The target is a polymerase beta nucleotidyltransferase domain-containing protein from the TACK group.

Target sequence: MLKYSTGENPVARKIMLNNVLPRLRALFNEMKGVKVEILFGSIARDGASSHDVDIALLGEENLLYLGYVVSKVAEALGISEDQVDVVSMNQCNPILLSRILGEGVLIKGVNP

Starting nanobody binder, numbered sequentially along the chain: EVQLVESGGGLVQAGGSLRLSCVASGITISNNILAWYRQPPGNERDWVATISNEQEIYADSVKGRFTVSRDNAKNTLYLQMNSLEPEDTATYYCWDISNNIWGQGTLVTVSS

Predicted complex (target, then binder):
Amino acid sequence: MLKYSTGENPVARKIMLNNVLPRLRALFNEMKGVKVEILFGSIARDGASSHDVDIALLGEENLLYLGYVVSKVAEALGISEDQVDVVSMNQCNPILLSRILGEGVLIKGVNP
Amino acid sequence: EVQLVESGGGLVQAGGSLRLSCVASGITISNNILAWYRQPPGNERDWVATISNEQEIYADSVKGRFTVSRDNAKNTLYLQMNSLEPEDTATYYCWDISNNIWGQGTLVTVSS
Repeated sequence: MLKYSTGENPVARKIMLNNVLPRLRALFNEMKGVKVEILFGSIARDGASSHDVDIALLGEENLLYLGYVVSKVAEALGISEDQVDVVSMNQCNPILLSRILGEGVLIKGVNP
Repeated sequence: EVQLVESGGGLVQAGGSLRLSCVASGITISNNILAWYRQPPGNERDWVATISNEQEIYADSVKGRFTVSRDNAKNTLYLQMNSLEPEDTATYYCWDISNNIWGQGTLVTVSS
């Protein structure tokens, strides 16, 4: 569901899963070298976020690639890079991994 | 060819137990992040449990009842399910997250 502007900074302030997910799918379908991308955090859990977009990746070993992903996600969503958090699932502690897997929404990949 | 094949599903009475197997071929799973997910009838796929190296993490709904394990010599992921409840009825899928490969699922039906 798209929220209408109230005259402030509406798009950058209220980020809706239903708007974001198709844009991220299109973005990541064009990227190679990453096998799994998962939205997590409030946007995945609640369907909306007031600020951050959290993404977990797997299959990436290059730190420059993570910075590239942050930049491309911010561009695709029309938000600031400081609103985008990207983590590698290879480097997650058990608590974070549990959160990613338990609440996350798969961006790219095939559900059986 | 890389495949994950689940087995061990079936019909069981509430309170009963089942052990699911997920046999991998074409890859070695010994150092991978592996997970079980389940899809209840008419619902989205839910995370159940994950095993990585020496970590085993569980969704709250199954904690204390289910145990995930891995036998590296048999290249097999297991899910021991005890104290089964009707709400555990679902198709169970194994997922090799490190390689983004899913199995085709095994059906578990828990009758009251």

Every structure and outcome here is a computed prediction, and none has been measured.

Step 1. Is predicted binding impaired by S98G+N100E in the binder's CDR3?

Prediction: Yes, severely, so the starting sequence remains the working design. Binder Asn100 hydrogen-bonds to the backbone of target Lys35 and rests against Lys35 and Val36, while binder Ser98 only grazes Lys35 and Leu58. The variant has no reliable placement on the target. Longer, charged glutamate may disrupt the hydrogen bond, and glycine may loosen the loop.

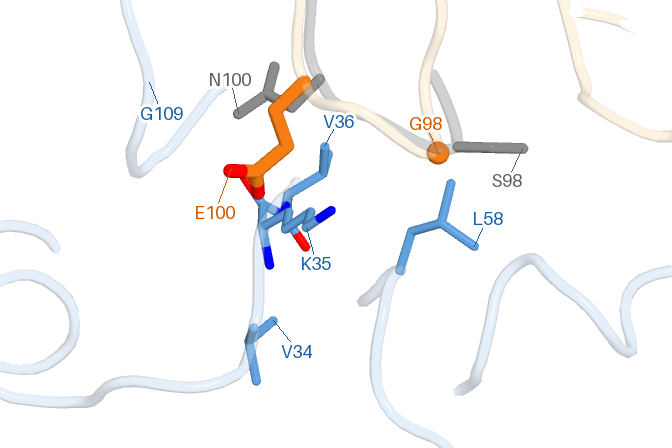
S98G+N100E is overlaid on the earlier pose near target Lys35, Val36 and Leu58, with old side chains gray, new ones orange and target residues blue. Each close-up shows one of several predicted models, with close polar atoms joined by dashes; the text follows the consensus of the predictions, so the two can differ.

Step 2. Will I57K+S98I let the binder engage the target more strongly in the model?

Prediction: No, far less strongly, and both mutations are dropped. Binder Ile57, in CDR2, lies against the target's helical Leu97 and Ser98. The variant settles nowhere convincingly. Lysine may bring an unwelcome charge beside that leucine, though the bulkier residue at binder position 98 could also contribute.

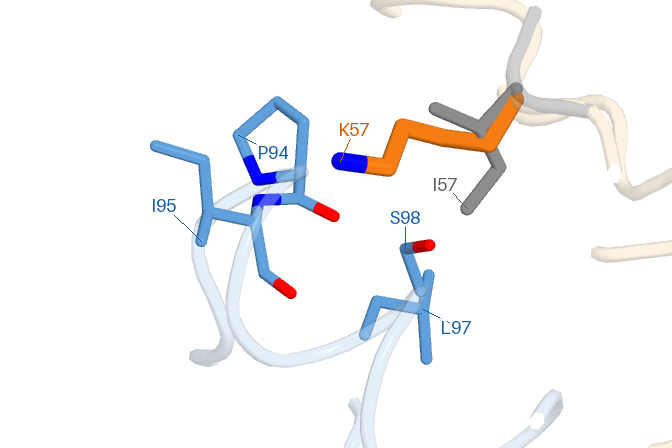
I57K is overlaid on the earlier pose beside target Pro94, Leu97 and Ser98.

Step 3. Does W95Y+N100W cost us any predicted binding?

Prediction: Yes, a great deal, so the working design stands. Binder Trp95, in CDR3, covers target Val36 and Leu106. Tyrosine offers those hydrophobic residues a smaller, more polar ring, and tryptophan may be too large for Asn100's place. Without a trustworthy model of the complex, both explanations are inferences.

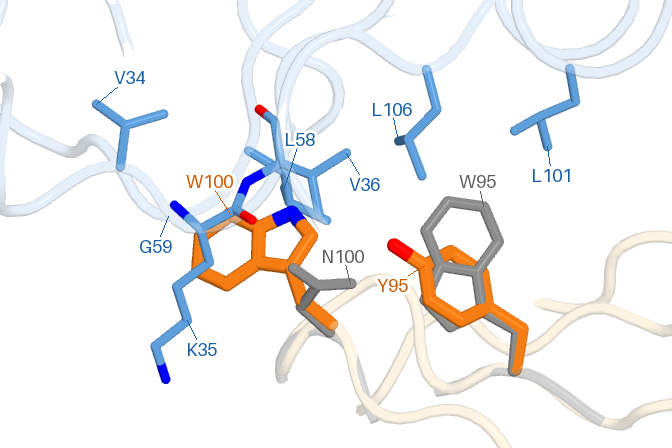
W95Y+N100W is overlaid on the earlier pose near target Lys35, Val36 and Leu106.

Step 4. Does S98E+N100S leave predicted binding better or worse than in the working design?

Prediction: Much worse, and the pair is discarded. No dependable binding position emerges, even though the new glutamate might have paired with target Lys35. Serine is polar but shorter than the binder's Asn100, so it may not reach the same backbone partner.

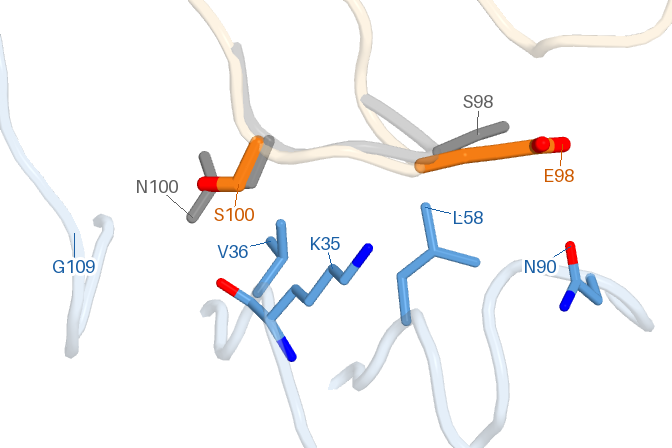
S98E+N100S is overlaid on the earlier pose near target Lys35, Val36 and Leu58.

Step 5. Is modelled binding impaired by T50I+N100L?

Prediction: Yes, heavily, and neither is kept. Binder Thr50, in CDR2, contacts target Leu101. Isoleucine looks compatible with that neighbor, yet the variant's placement is uncertain. Leucine roughly matches asparagine in size but has no side chain able to hydrogen-bond, which suggests that size alone is insufficient at binder position 100.

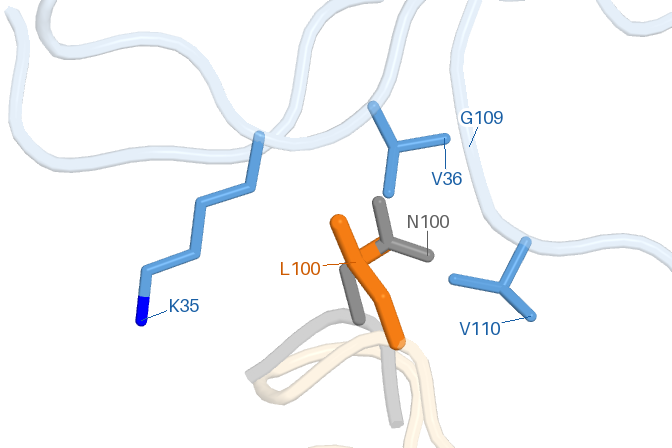
N100L is shown with target Lys35, Val36 and Val110.

Step 6. Will I33G+I97Y make the modelled binder engage the target more strongly?

Prediction: No, much less strongly, so nothing carries forward. Binder Ile97, in CDR3, sits against target Leu58, Met89 and Leu101. Binder Ile33, in CDR1, skims target Leu58, Met89, Asn90 and Leu97. The variant cannot be positioned with confidence. Glycine removes cover from this largely hydrophobic patch, and tyrosine may crowd it.

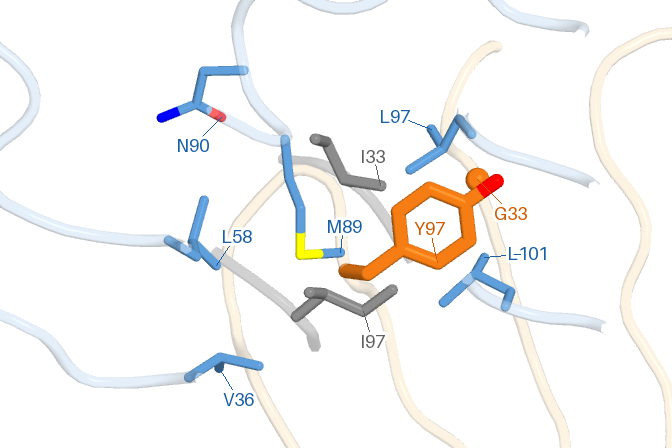
I33G+I97Y is shown with target Leu58, Met89, Leu97 and Leu101.

Step 7. Does W95L+S98T cost us anything in computed binding?

Prediction: Yes, the loss is large, and the working design is unchanged. Again, no credible complex forms. Threonine adds only a methyl group to binder Ser98, whereas leucine removes the broad ring of Trp95. Since tyrosine also fared poorly at binder position 95, target Val36 and Leu106 may need that ring's full surface.

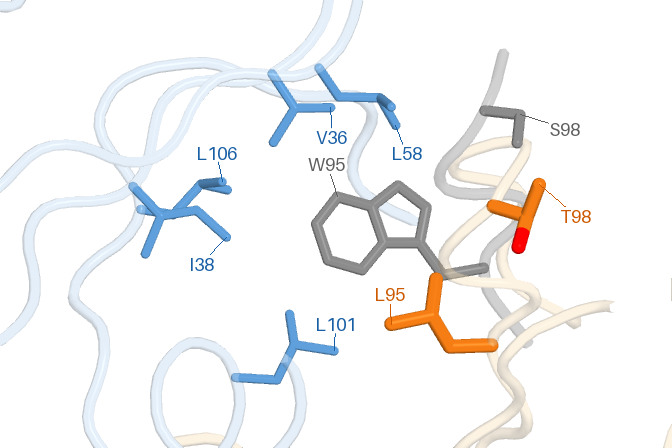
W95L+S98T is shown with target Val36, Leu58 and Leu106.

Step 8. With I57S+N100Y, is predicted binding better or worse?

Prediction: Far worse, and both are set aside. The model finds no secure arrangement. Serine withdraws binder Ile57's hydrophobic bulk from target Leu97, while tyrosine puts a ring where a compact amide sat beside target Lys35. Either could account for the loss.

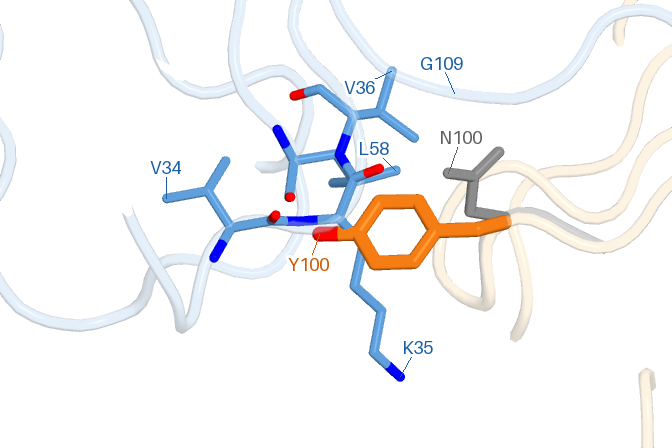
N100Y is overlaid on the earlier pose beside target Lys35 and Val36.

Step 9. Is predicted binding impaired by I97L+S98T?

Prediction: Not at all; it is enhanced, and this variant becomes the working design. Binder Ile97 pressed against target Leu58, Met89 and Leu101, but its leucine replacement only brushes Val36, Leu58 and Leu101. Binder Thr98 grazes target Lys35 and Leu58 as serine did. These contacts do not explain the gain; the altered branching may suit the loop's shape. Because S98T is tolerated here, W95L becomes the likelier cause of the loss in step 7.

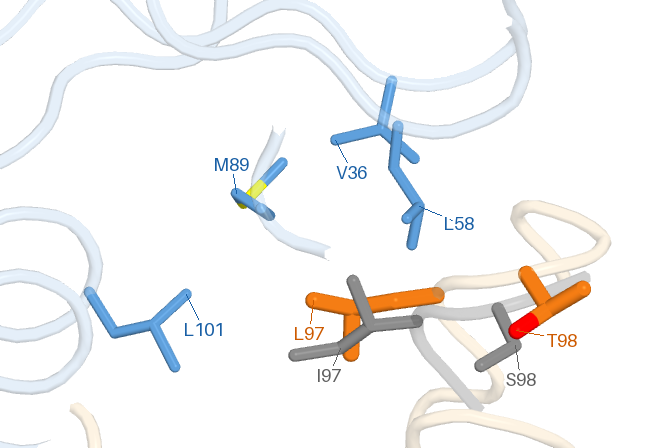
I97L+S98T is shown with target Val36, Leu58, Met89 and Leu101.

Step 10. Will T98A+N100R let the binder engage the target more strongly in the model?

Prediction: No, far less strongly, so binder Thr98 and Asn100 stay. The variant has no well-defined position. Arginine places a long, positive side chain near target Lys35, where repulsion and a lost backbone hydrogen bond are both plausible. Alanine also strips the hydroxyl from binder position 98.

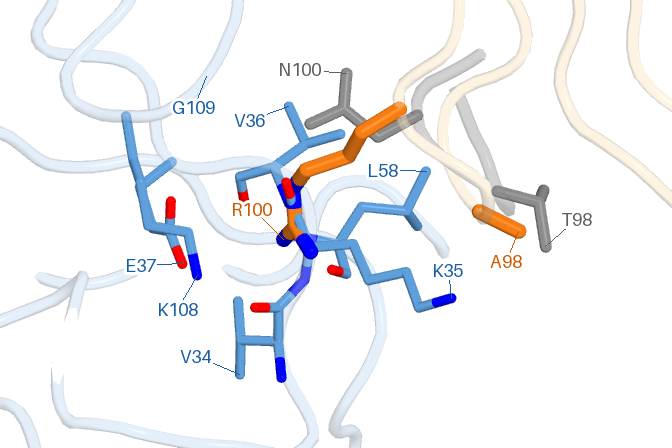
T98A+N100R is overlaid on the earlier pose near target Lys35, Val36 and Leu58.

Step 11. Does I33T+Q55N cost us any modelled binding?

Prediction: Yes, a lot, and neither mutation is retained. In the working design, binder Ile33 contacts target Leu58, and Gln55, in CDR2, leans on target Pro94. Both replacements are smaller, and threonine is also more polar. They may leave those nonpolar surfaces poorly covered, although the complex is too uncertain to show this.

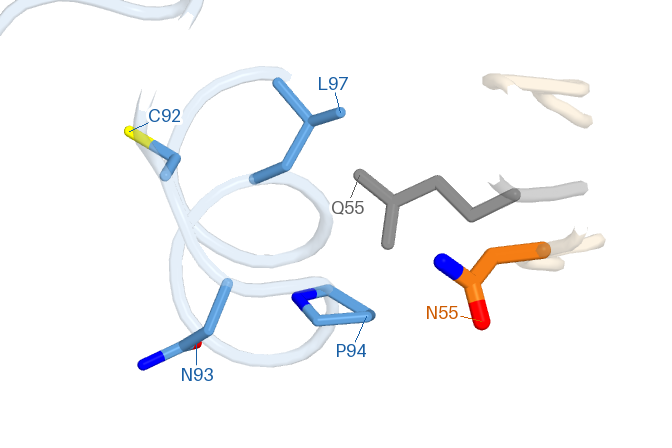
Q55N is shown with target Pro94, Asn93 and Leu97.

Step 12. Does S52G+N99D leave computed binding better or worse than in the working design?

Prediction: Worse, so the pair is dropped. Binder position 52, in CDR2, has no lasting target contact as either serine or glycine. In CDR3, Asp99 touches target Lys35 as lightly as Asn99 did, so the opposite charges bring no evident benefit. Elsewhere, binder Leu97 gains contact with target Leu101, while Asn100 stops resting against Lys35. These small shifts leave the cause unclear.

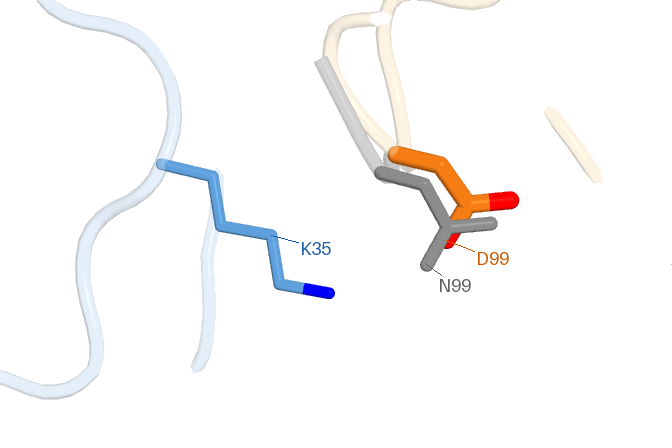
N99D is shown beside target Lys35.

Step 13. Is predicted binding impaired by I57V+L97T?

Prediction: Yes, greatly, and the working design stands. Binder Ile57 now spans target Pro94, Leu97 and Ser98, while binder Leu97 lightly meets target Val36, Leu58 and Leu101. The variant cannot be placed reliably. Valine shortens one hydrophobic side chain and threonine makes the other smaller and polar, probably thinning the cover over both patches.

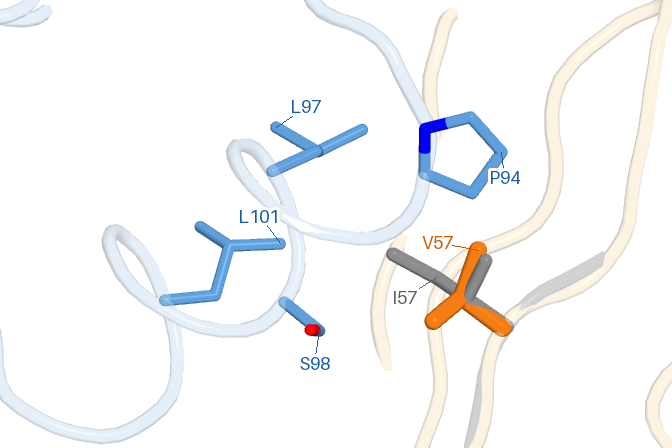
I57V is overlaid on the earlier pose near target Pro94, Leu97 and Ser98.

Step 14. Will Q55M+N100D make the modelled binder engage the target more strongly?

Prediction: No, much less strongly, and both are discarded. Binder Met55 keeps the contact with target Pro94 and adds target Leu97, while framework Trp102 gains contact with target Val110. Binder Asp100, however, retains only Val36, losing both the contact with Lys35 and the hydrogen bond to its backbone. Aspartate resembles asparagine in shape but lacks the amide hydrogen donor. That may explain the loss, though Q55M could share in it.

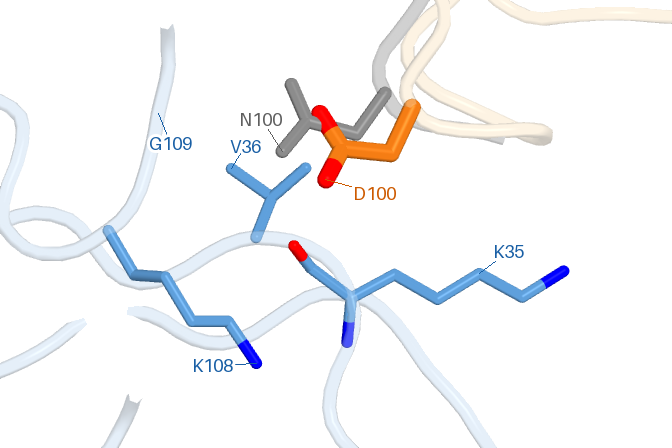
N100D is shown with target Lys35 and Val36.

Step 15. Does Q55L+L97I cost us anything in predicted binding?

Prediction: Yes, a great deal, so binder Gln55 and Leu97 remain. Binder Leu55 still meets target Pro94, the restored Ile97 sits more firmly against target Leu58 and Leu101, and binder Trp102 gains contacts with target Val110 and Asn111. The contacts do not account for this outcome. It is consistent with a preference for leucine at binder position 97, for glutamine at 55, or for both.

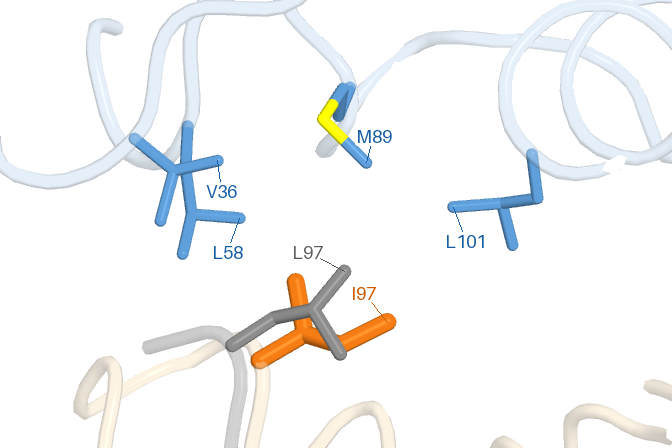
L97I is shown with target Val36, Leu58, Met89 and Leu101.

Step 16. With T98I+N99Y, is modelled binding better or worse?

Prediction: Far worse, and the working design is unchanged. Binder Thr98 and Asn99 both lie at the fringe of target Lys35, and their larger, more hydrophobic replacements yield no convincing complex. The extra bulk may disturb the loop that positions Asn100.

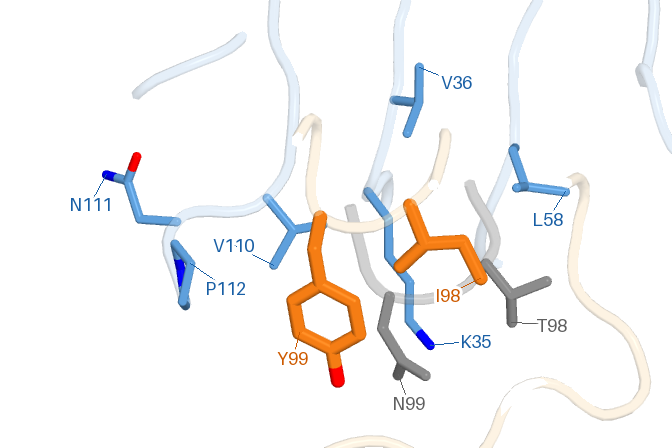
T98I+N99Y is shown with target Lys35, Val36 and Leu58.

Step 17. Is predicted binding impaired by I33F+S52F?

Prediction: No, it improves, and both mutations join the working design. Binder Ile33 contacted target Leu58, whereas Phe33 also reaches target Met89 and Leu97. Binder Phe52 rests against target Asn90, where serine had no steady partner. Binder Leu97 also settles against target Leu58, and framework Tyr93 against target Pro112, while Asn100 loosens from Lys35 but keeps its backbone hydrogen bond. The rings probably fill space that smaller side chains left open, though neither can be credited alone.

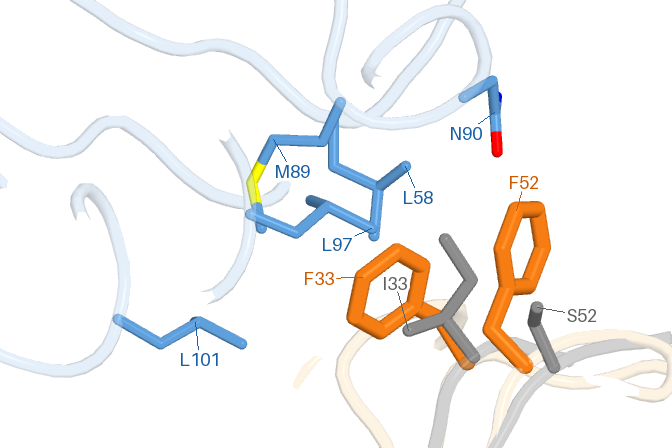
I33F+S52F is shown with target Leu58, Met89, Asn90 and Leu97.

The best design overall carries I33F+S52F+I97L+S98T. It is predicted to bind far better than the starting nanobody, with moderate confidence in the modelled interface.

Final sequence: EVQLVESGGGLVQAGGSLRLSCVASGITISNNFLAWYRQPPGNERDWVATIFNEQEIYADSVKGRFTVSRDNAKNTLYLQMNSLEPEDTATYYCWDLTNNIWGQGTLVTVSS

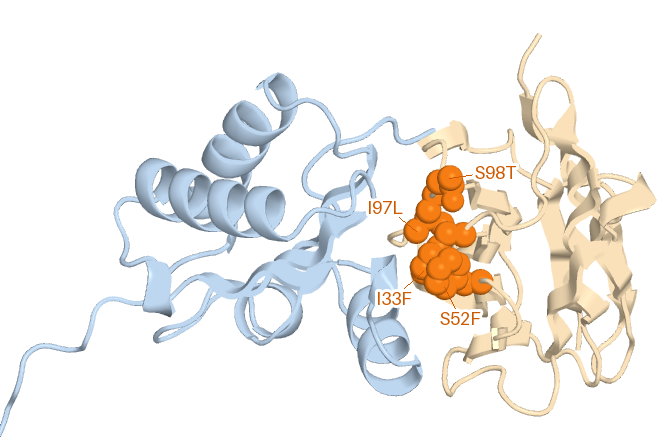
The final complex is shown with the target pale blue, the binder pale orange and the side chains that differ from the start as orange spheres.

For this target, the predictions favor generous hydrophobic cover alongside precise backbone hydrogen bonds. Binder Phe33 spans target Leu58, Met89 and Leu97, with an aromatic Phe52 against Asn90. From CDR3, leucine at 97 meets target Leu58, and the broad ring of Trp95 covers Val36 and Leu106. Along the target's helical surface, binder Ile57 meets Pro94 and Leu97, Thr50 meets Leu101, and framework Trp47 lies across Ser98, Leu101 and Gly102.

The favored polar anchor is the compact, neutral amide of binder Asn100, at the backbone of target Lys35; every variant that replaces it is predicted to bind far worse. Binder Trp102 hydrogen-bonds to the backbone of target Val110 and joins Arg45 and Tyr93 around target Pro112, although these framework positions are never varied. Small polar residues suit binder positions 98 and 99, and no tested replacement of Gln55 appears in an improved design.

The predictions argue against shrinking binder positions 33, 57 or 95, placing tyrosine or threonine at 97, and adding bulk or charge at 98 to 100 near target Lys35. Because all mutations come in pairs, these position-by-position preferences remain inferences.